Side-chain replacements in a minibinder against RsfS

The target is the ribosomal silencing factor RsfS from a Chloroflexota bacterium.

Target sequence: MNTETELKEDSGLQSANLAYEIADDIQAENIARFNISTDCFYTDFAVIMTSQSSTHSRAICEQIESTLKSKGTKLHHKEGDHKSGWILLDYHDLVIHIFDKEARDFYEIEHVWPNRIQIGPITL

Starting minibinder sequence: SKKEELRKEAKLFRKEVREALKLIRKVKGEKKNELKEKLQVLFKELISLMMAVESEEWRKNYKKIKKEIKEGRKEIKELIKEMKKELQ

Predicted starting complex, target first:
């Protein structure tokens, strides 16, 4: 395993933890972090959260994107938007899901990964 | 409603993908990597389709989304059958 690969895996966890803190600071709800590398073959970590409104979703996305970019972590792909009730931010070794409450409760996306490993507590 | 129908179909697709994720861990041998790659494609399709159901343009894309969920569900069921065959 080369050094760049090891740093990306460590960086993915660091980015997940940072995204968790940013989302908590801006009052996103039910923020969860998972190691999903056992079940998912194209990424290692997931951060999942619930926004309170479309405006809140936009603010969360902007703050996460801005902060991670300032740390040298570039967004690979973004899907959805603040009006859709579900936004995905793909950073290769980390995926971030921002749901409105209805979509979060309906899909329970974390349940798609049967062997997910929760990292730390889930916020209120 | 038509949106709720799409949501329910997508949730069934999700359950099928979860079943495949459980099975692939048990598969051993040469076919495992091939099956994992097919599962990865279907998993990405599932996520994209669930997001499309929740998009503001779901009505415009209703028939396309419905067709793609049906096709994805057919593919994942075939993949599950292949995985079970490898476990026999």
């Amino acid at each position: 395993m080369n050094t760049e690969t090891e740093l990306k895996e460590d960086s993915g966890l660091q980015s997940a933890n940072l995204a968790y803190e940013i989302a908590d600071d801006i009052q996103a709800e039910n923020i969860a972090r998972f190691n999903i590398s056992t079940d998912c073959f194209y990424t290692d970590f997931a951060v999942i959260m619930t926004s309170q409104s479309s405006t809140h979703s936009r603010a969360i996305c902007e703050q996460i994107e801005s902060t991670l970019k300032s740390k040298g972590t570039k967004l690979h792909h973004k899907e959805g938007d603040h009006k859709s009730g579900w936004i995905l931010l793909d950073y290769h070794d980390l995926v971030i899901h921002i749901f409105d409450k209805e979509a979060r409760d309906f899909y329970e996306i974390e349940h798609v990964w049967p062997n997910r490993i929760q990292i730390g507590p889930i916020t209120l | 409603s038509k949106k709720e129908e799409l949501r329910k179909e997508a949730k069934l697709f999700r359950k099928e993908v979860r079943e495949a994720l459980k099975l692939i861990r048990k598969v051993k041998g040469e076919k495992k990597n091939e099956l994992k790659e097919k599962l990865q494609v279907l998993f990405k399709e599932l996520i994209s389709l669930m997001m499309a159901v929740e998009s503001e343009e779901w009505r415009k894309n209703y028939k396309k989304i419905k067709k793609e969920i049906k096709e994805g569900r057919k593919e994942i069921k075939e993949l599950i059958k292949e995985m079970k065959k490898e476990l026999q």

Every structure described here, and every gain, loss or lack of change in binding, is a computational estimate rather than a measurement.

The R7M/F43M variant, modelled in complex with the target, is seemingly a weaker binder than its parent, the starting design. In the parent, R7 on binder helix 1 forms a salt bridge with target E102 and lies against F106, while F43 on helix 2 meets target Y42, V112 and W113. Methionine removes a charge at one site and an aromatic ring at the other. The variant cannot be placed reliably, and either loss could be responsible.

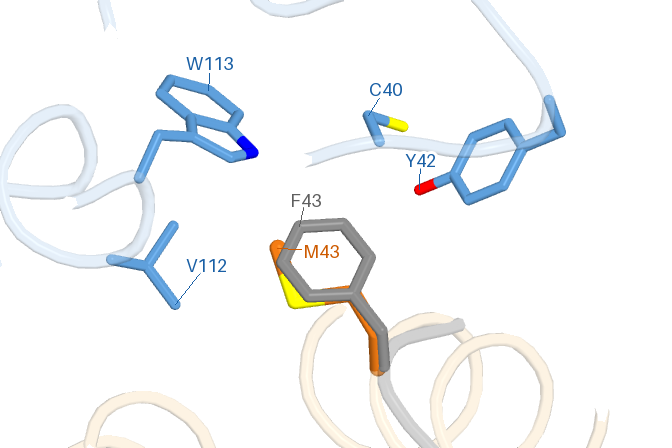
F43M overlaid on the parent's pose near target C40, Y42, V112 and W113, with the old side chain gray, the new one orange and target residues blue. In every panel, a dashed line is a polar contact in that particular model; the text counts only contacts that most of the models share.

Grafting Q40L onto the parent leaves its predicted grip on the target essentially unchanged. Q40 on helix 2 touches target F41 and Y42, whereas leucine keeps only Y42. The more hydrophobic side chain brings no evident advantage and is not retained.

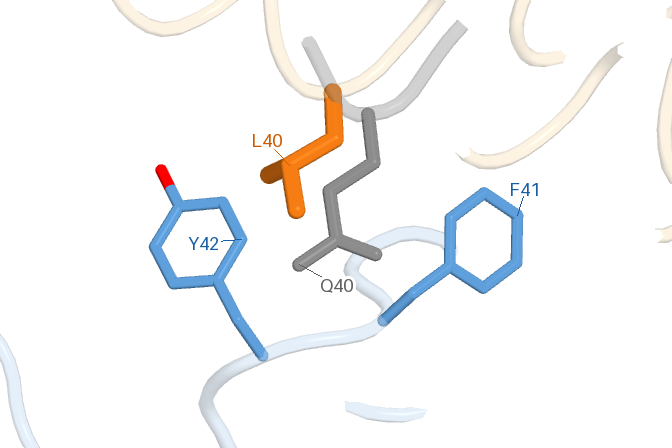
Q40L beside target F41 and Y42.

The computed affinity of the R14N design, set against the parent, comes out behind. Binder R14 hydrogen-bonds to the backbone of target Y107 and E108 and rests on V112. Asparagine, being both short and polar, may neither reach that backbone nor offer nonpolar packing in exchange, although the new complex is too uncertain to confirm this.

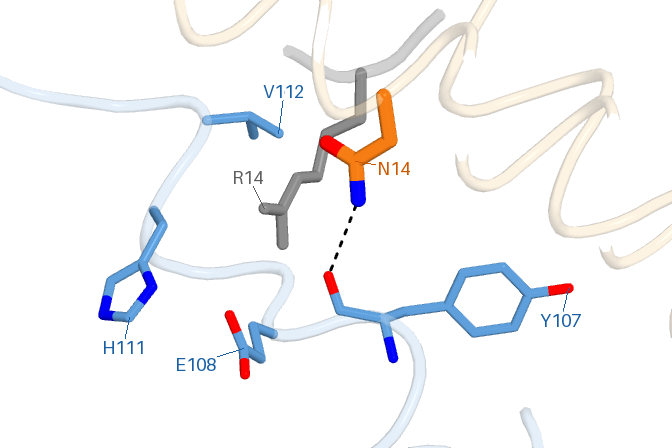
R14N with target Y107, E108, H111 and V112.

For the R7L/K11W design, predicted binding deteriorates. Binder K11 lies along target F106 and hydrogen-bonds to its backbone, near the salt bridge made by binder R7. No dependable binding mode emerges with leucine and tryptophan, suggesting that together they compensate poorly for those polar interactions.

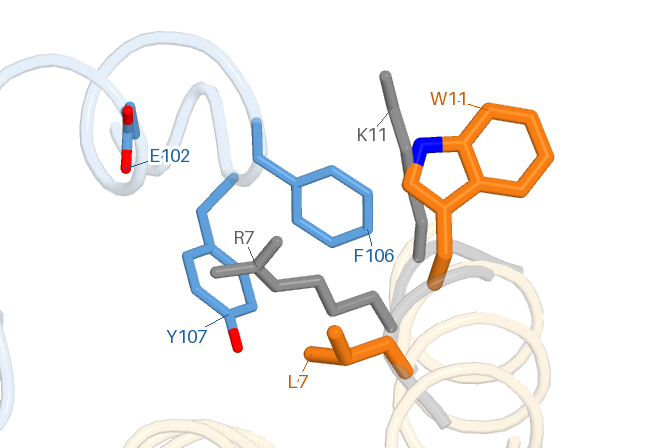
R7L and K11W near target E102, F106 and Y107.

Design R7H/I24V/R25A/M51F has lower predicted affinity than the parent. Besides altering binder R7, it shortens I24, which grazes target F41, and binder R25, which meets target N115. It also puts a rigid ring where the binder's flexible M51 fits against target E79, W86, I87 and L88. With the new arrangement unresolved, no single replacement can be blamed.

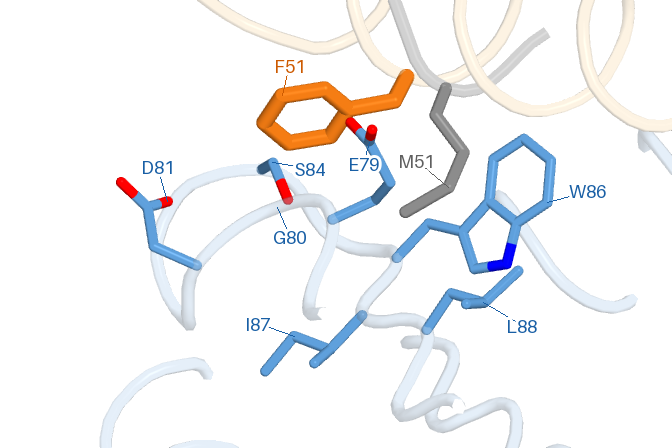
M51F among target E79, W86, I87 and L88.

Modelled with the target, R7Q/K8R/R18I/M51F appears to be a weaker binder than the parent. Glutamine cannot form the salt bridge to target E102, and the isoleucine side chain cannot reproduce the hydrogen bond from binder R18 to the backbone of target H111. Binder K8 has little contact to lose. These explanations remain inferences, since the design finds no convincing placement.

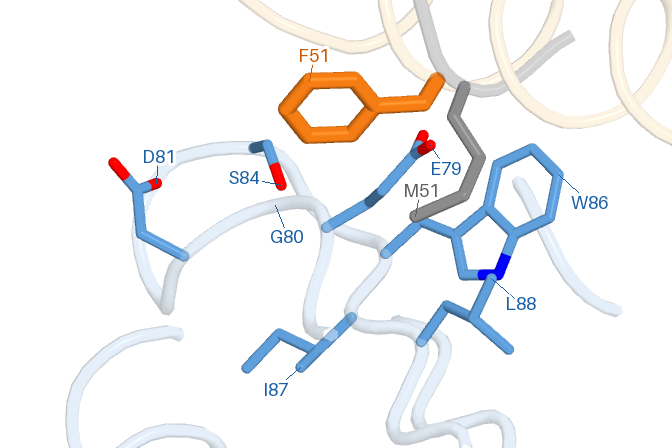
M51F with target E79, D81, S84, W86 and L88.

Introducing R7Y/V17W/R18M/E56Y into the parent is predicted to loosen its grip. The design removes charged side chains facing target E102, H111 and K83, and puts a bulky tryptophan where binder V17 only brushes target V112. Its position on the target is again uncertain. Every design so far that replaces binder R7 fares worse, but each carries other replacements too.

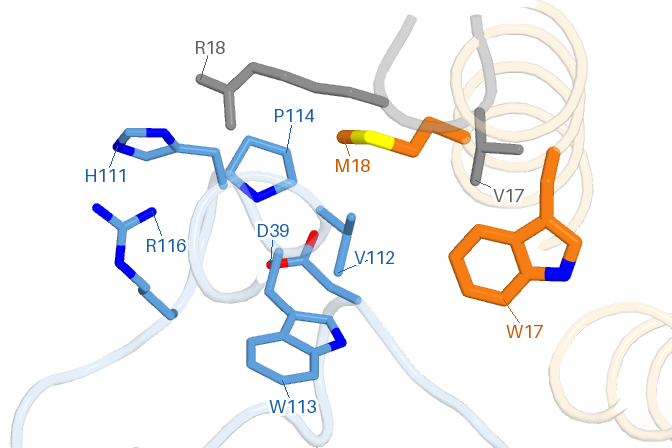
R18M and V17W near target H111, V112, W113 and P114.

Set against the parent, the computed affinity of L21F/K36R comes out ahead. Both positions keep their partners: binder F21 meets target D39, V112 and P114, and binder R36 lies on target F41. Nearby, binder Q40 gains a hydrogen bond to the backbone of target D39 and contact with C40. The larger side chains may seat this end of the interface more snugly, though their contributions cannot be separated. This design becomes the parent.

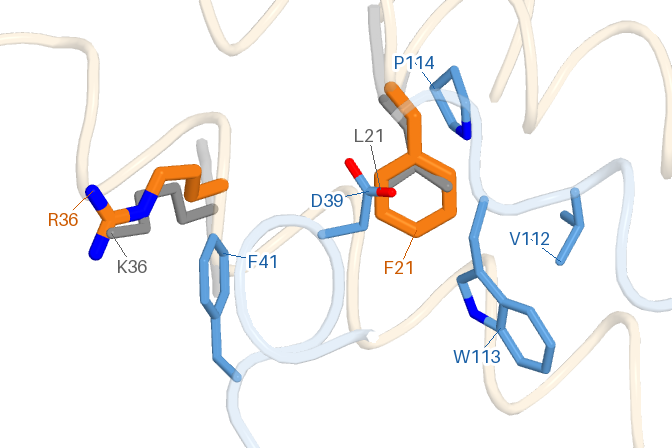
L21F and K36R with target D39, F41, V112 and P114.

For the F43Y design, predicted binding improves greatly. Tyrosine preserves the ring's packing against target V112 and W113, exchanges contact with Y42 for C40, and adds a hydrogen bond to W113. Because the only chemical difference is a hydroxyl, the gain plausibly comes from supplying a polar partner within an otherwise largely hydrophobic site. The replacement is carried forward.

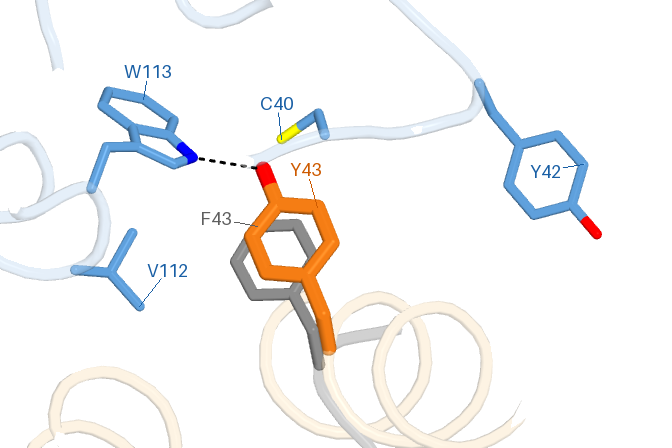
F43Y among target C40, Y42, V112 and W113.

Design R18K/K22R/K44E/E56D is similar to the new parent in predicted affinity. Binder K18 lacks arginine's hydrogen bond to target H111, binder R22 still meets target P114, and the shorter E44 and D56 scarcely reach target Y42 and K83, respectively. Binder Q40 loses its recently gained contacts, perhaps offset by a new hydrogen bond from binder R25 to target N115. The parent stands.

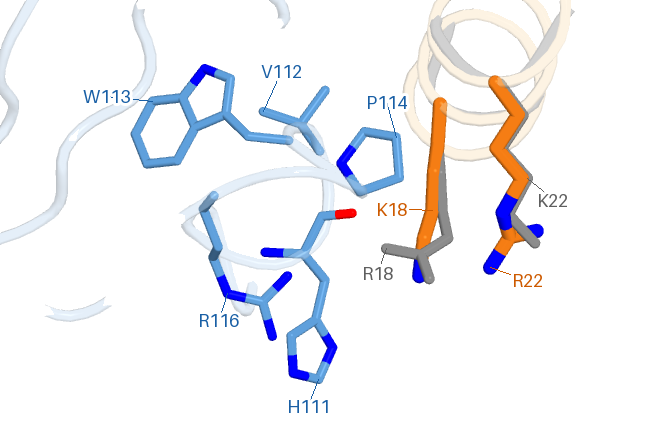
R18K and K22R near target H111, V112, P114 and R116.

The R14L/R18S/M51L/G72A design, modelled in the complex, is seemingly a stronger binder and becomes the parent. Binder L14 gives up arginine's backbone hydrogen bonds but nestles against target I109 and V112, a nonpolar fit that asparagine presumably could not offer. Binder S18 keeps the hydrogen bond to the backbone of target H111 while removing a positive charge near target R116. Binder L51 retains target E79, W86 and L88, and A72 on helix 3 makes no lasting target contact. Elsewhere, binder K11 gains a salt bridge to target E108, while binder F21 and I47 lose their packing against target V112 and I109. Credit belongs to the replacements as a group.

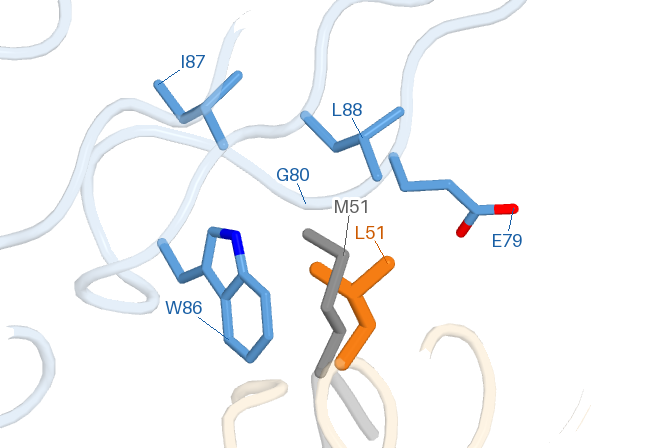
M51L beside target E79, W86, I87 and L88.

Grafting R25T/R36L/Y43M/L51I onto this parent loosens its modelled grip. Binder M43 still touches target V112 and W113 but loses the hydrogen bond and the C40 contact. Binder T25 largely withdraws from target T38 and N115, binder I51 loses target L88, and binder L36 stays on target F41. The salt bridge to target E108 also disappears. Given the earlier effect of F43Y, losing tyrosine is a likely contributor, and new contacts elsewhere apparently do not compensate.

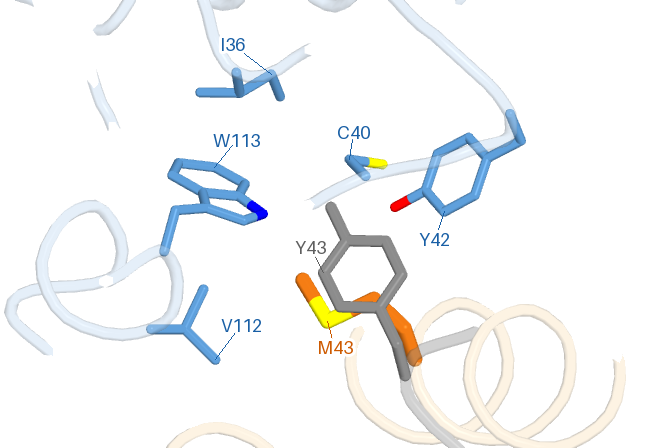
Y43M with target C40, Y42, V112 and W113.

The expected affinity of E37L comes out even with that of the parent, which is kept. Binder E37 only skims target F41 and leucine makes no consistent contact, as befits a position at the margin of the interface.

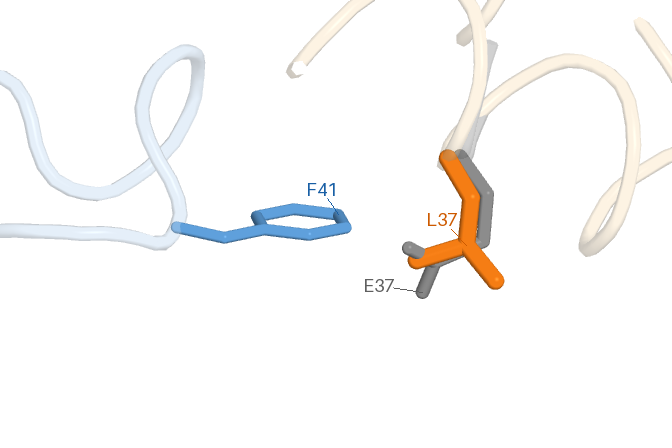
E37L near target F41.

For V17S/V53I, computed binding deteriorates. In the parent, V17 now packs against target V112, which the smaller, polar serine hardly reaches. Binder position 53 only grazes target Y107 with either side chain. The design also loses the contacts of binder K11 with target E108 and binder Y43 with target C40. Poorer packing at position 17 is a reasonable explanation, although that replacement is not tested alone.

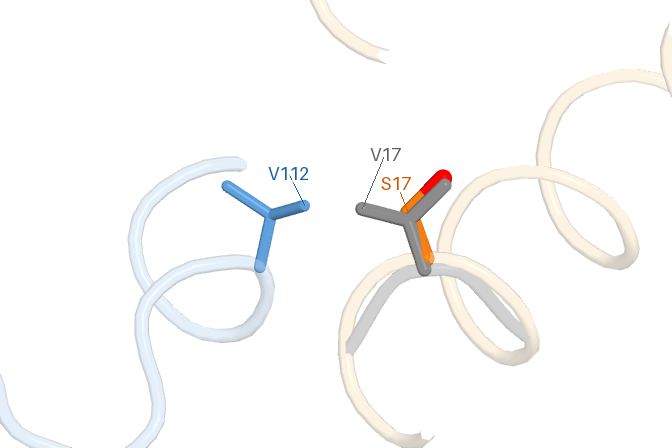
V17S beside target V112.

Design R25Q has much the same predicted affinity as the parent and is not adopted. Arginine rests against target T38 and N115, whereas glutamine makes only glancing contact with these and D39, suggesting that this packing contributes little.

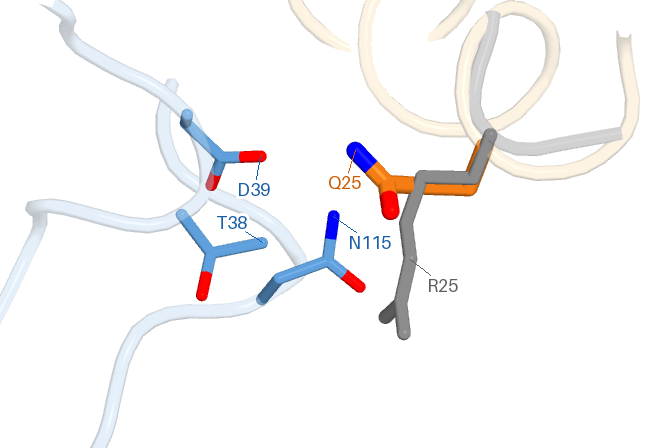
R25Q near target T38, D39 and N115.

In the modelled complex, S18N seems no different as a binder, and serine stays. Both side chains touch target V112, and the hydrogen bond to the H111 backbone persists, so either small polar residue appears adequate. Binder F21 regains contact with target V112 without evident benefit.

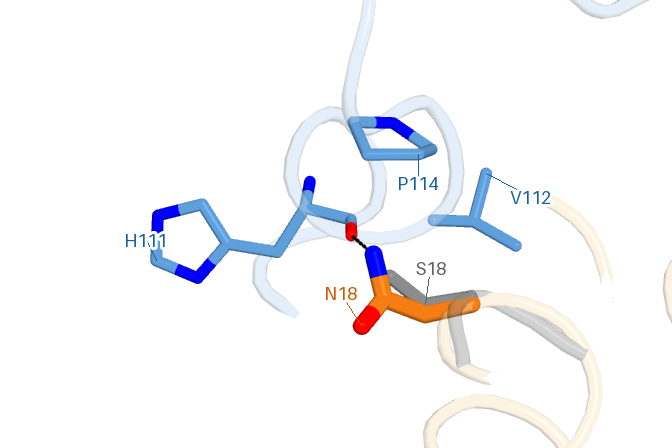
S18N with target H111, V112 and P114.

Placing R36F on the parent leaves its predicted grip about the same, and the replacement is not kept. Phenylalanine lies against target F41 as arginine does, which suggests that packing here needs no charge. A new backbone hydrogen bond between binder Q40 and target Y42 brings no clear gain.

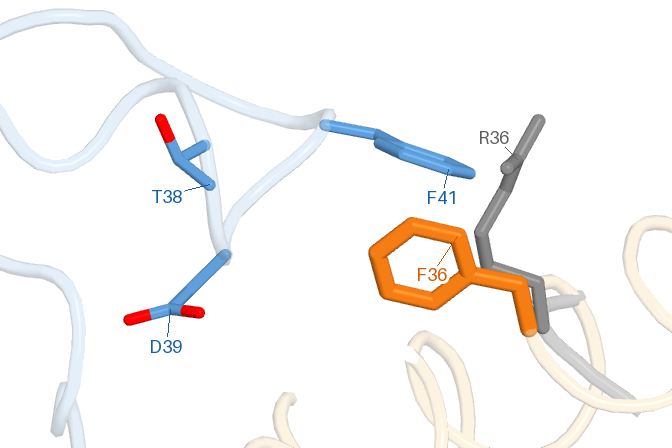
R36F beside target T38, D39 and F41.

The best design overall carries R14L, R18S, L21F, K36R, F43Y, M51L and G72A. It is predicted to bind far better than the starting design, and its interface is modelled with confidence.

Final sequence: SKKEELRKEAKLFLKEVSEAFKLIRKVKGEKKNELREKLQVLYKELISLMLAVESEEWRKNYKKIKKEIKEARKEIKELIKEMKKELQ

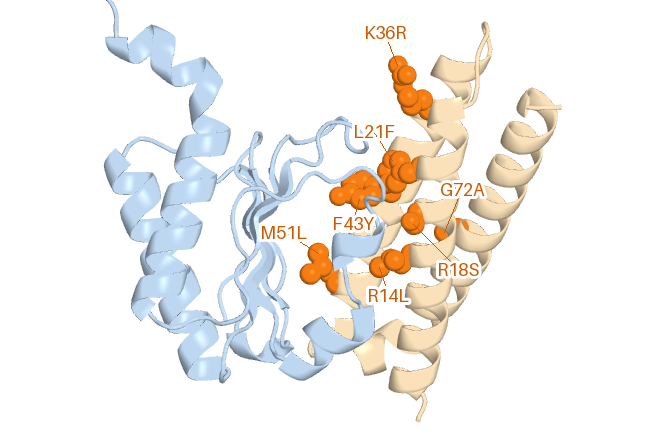
The final complex, with the target pale blue, the binder pale orange and the side chains that differ from the start as orange spheres.

Against RsfS, the predictions favor a binder whose first two helices cover target residues 38 to 42, 106 to 115 and the patch around W86. The clearest preference is for tyrosine at binder position 43, combining aromatic packing with a hydrogen bond to target W113. On evidence from combined replacements, they also favor nonpolar binder residues around it: L14 and V17 against target V112, F21 against target P114, and L51 against target W86 and L88. Binder position 18 suits a small, neutral polar residue beside the backbone of target H111.

Binder R7 and K11, paired with target E102 and E108, appear worth preserving, although neither is replaced alone. Binder positions 25, 36, 37 and 40 tolerate the single replacements tried. The predictions disfavor asparagine at binder position 14, along with combinations that remove R7, put serine at 17, methionine at 43 or phenylalanine at 51.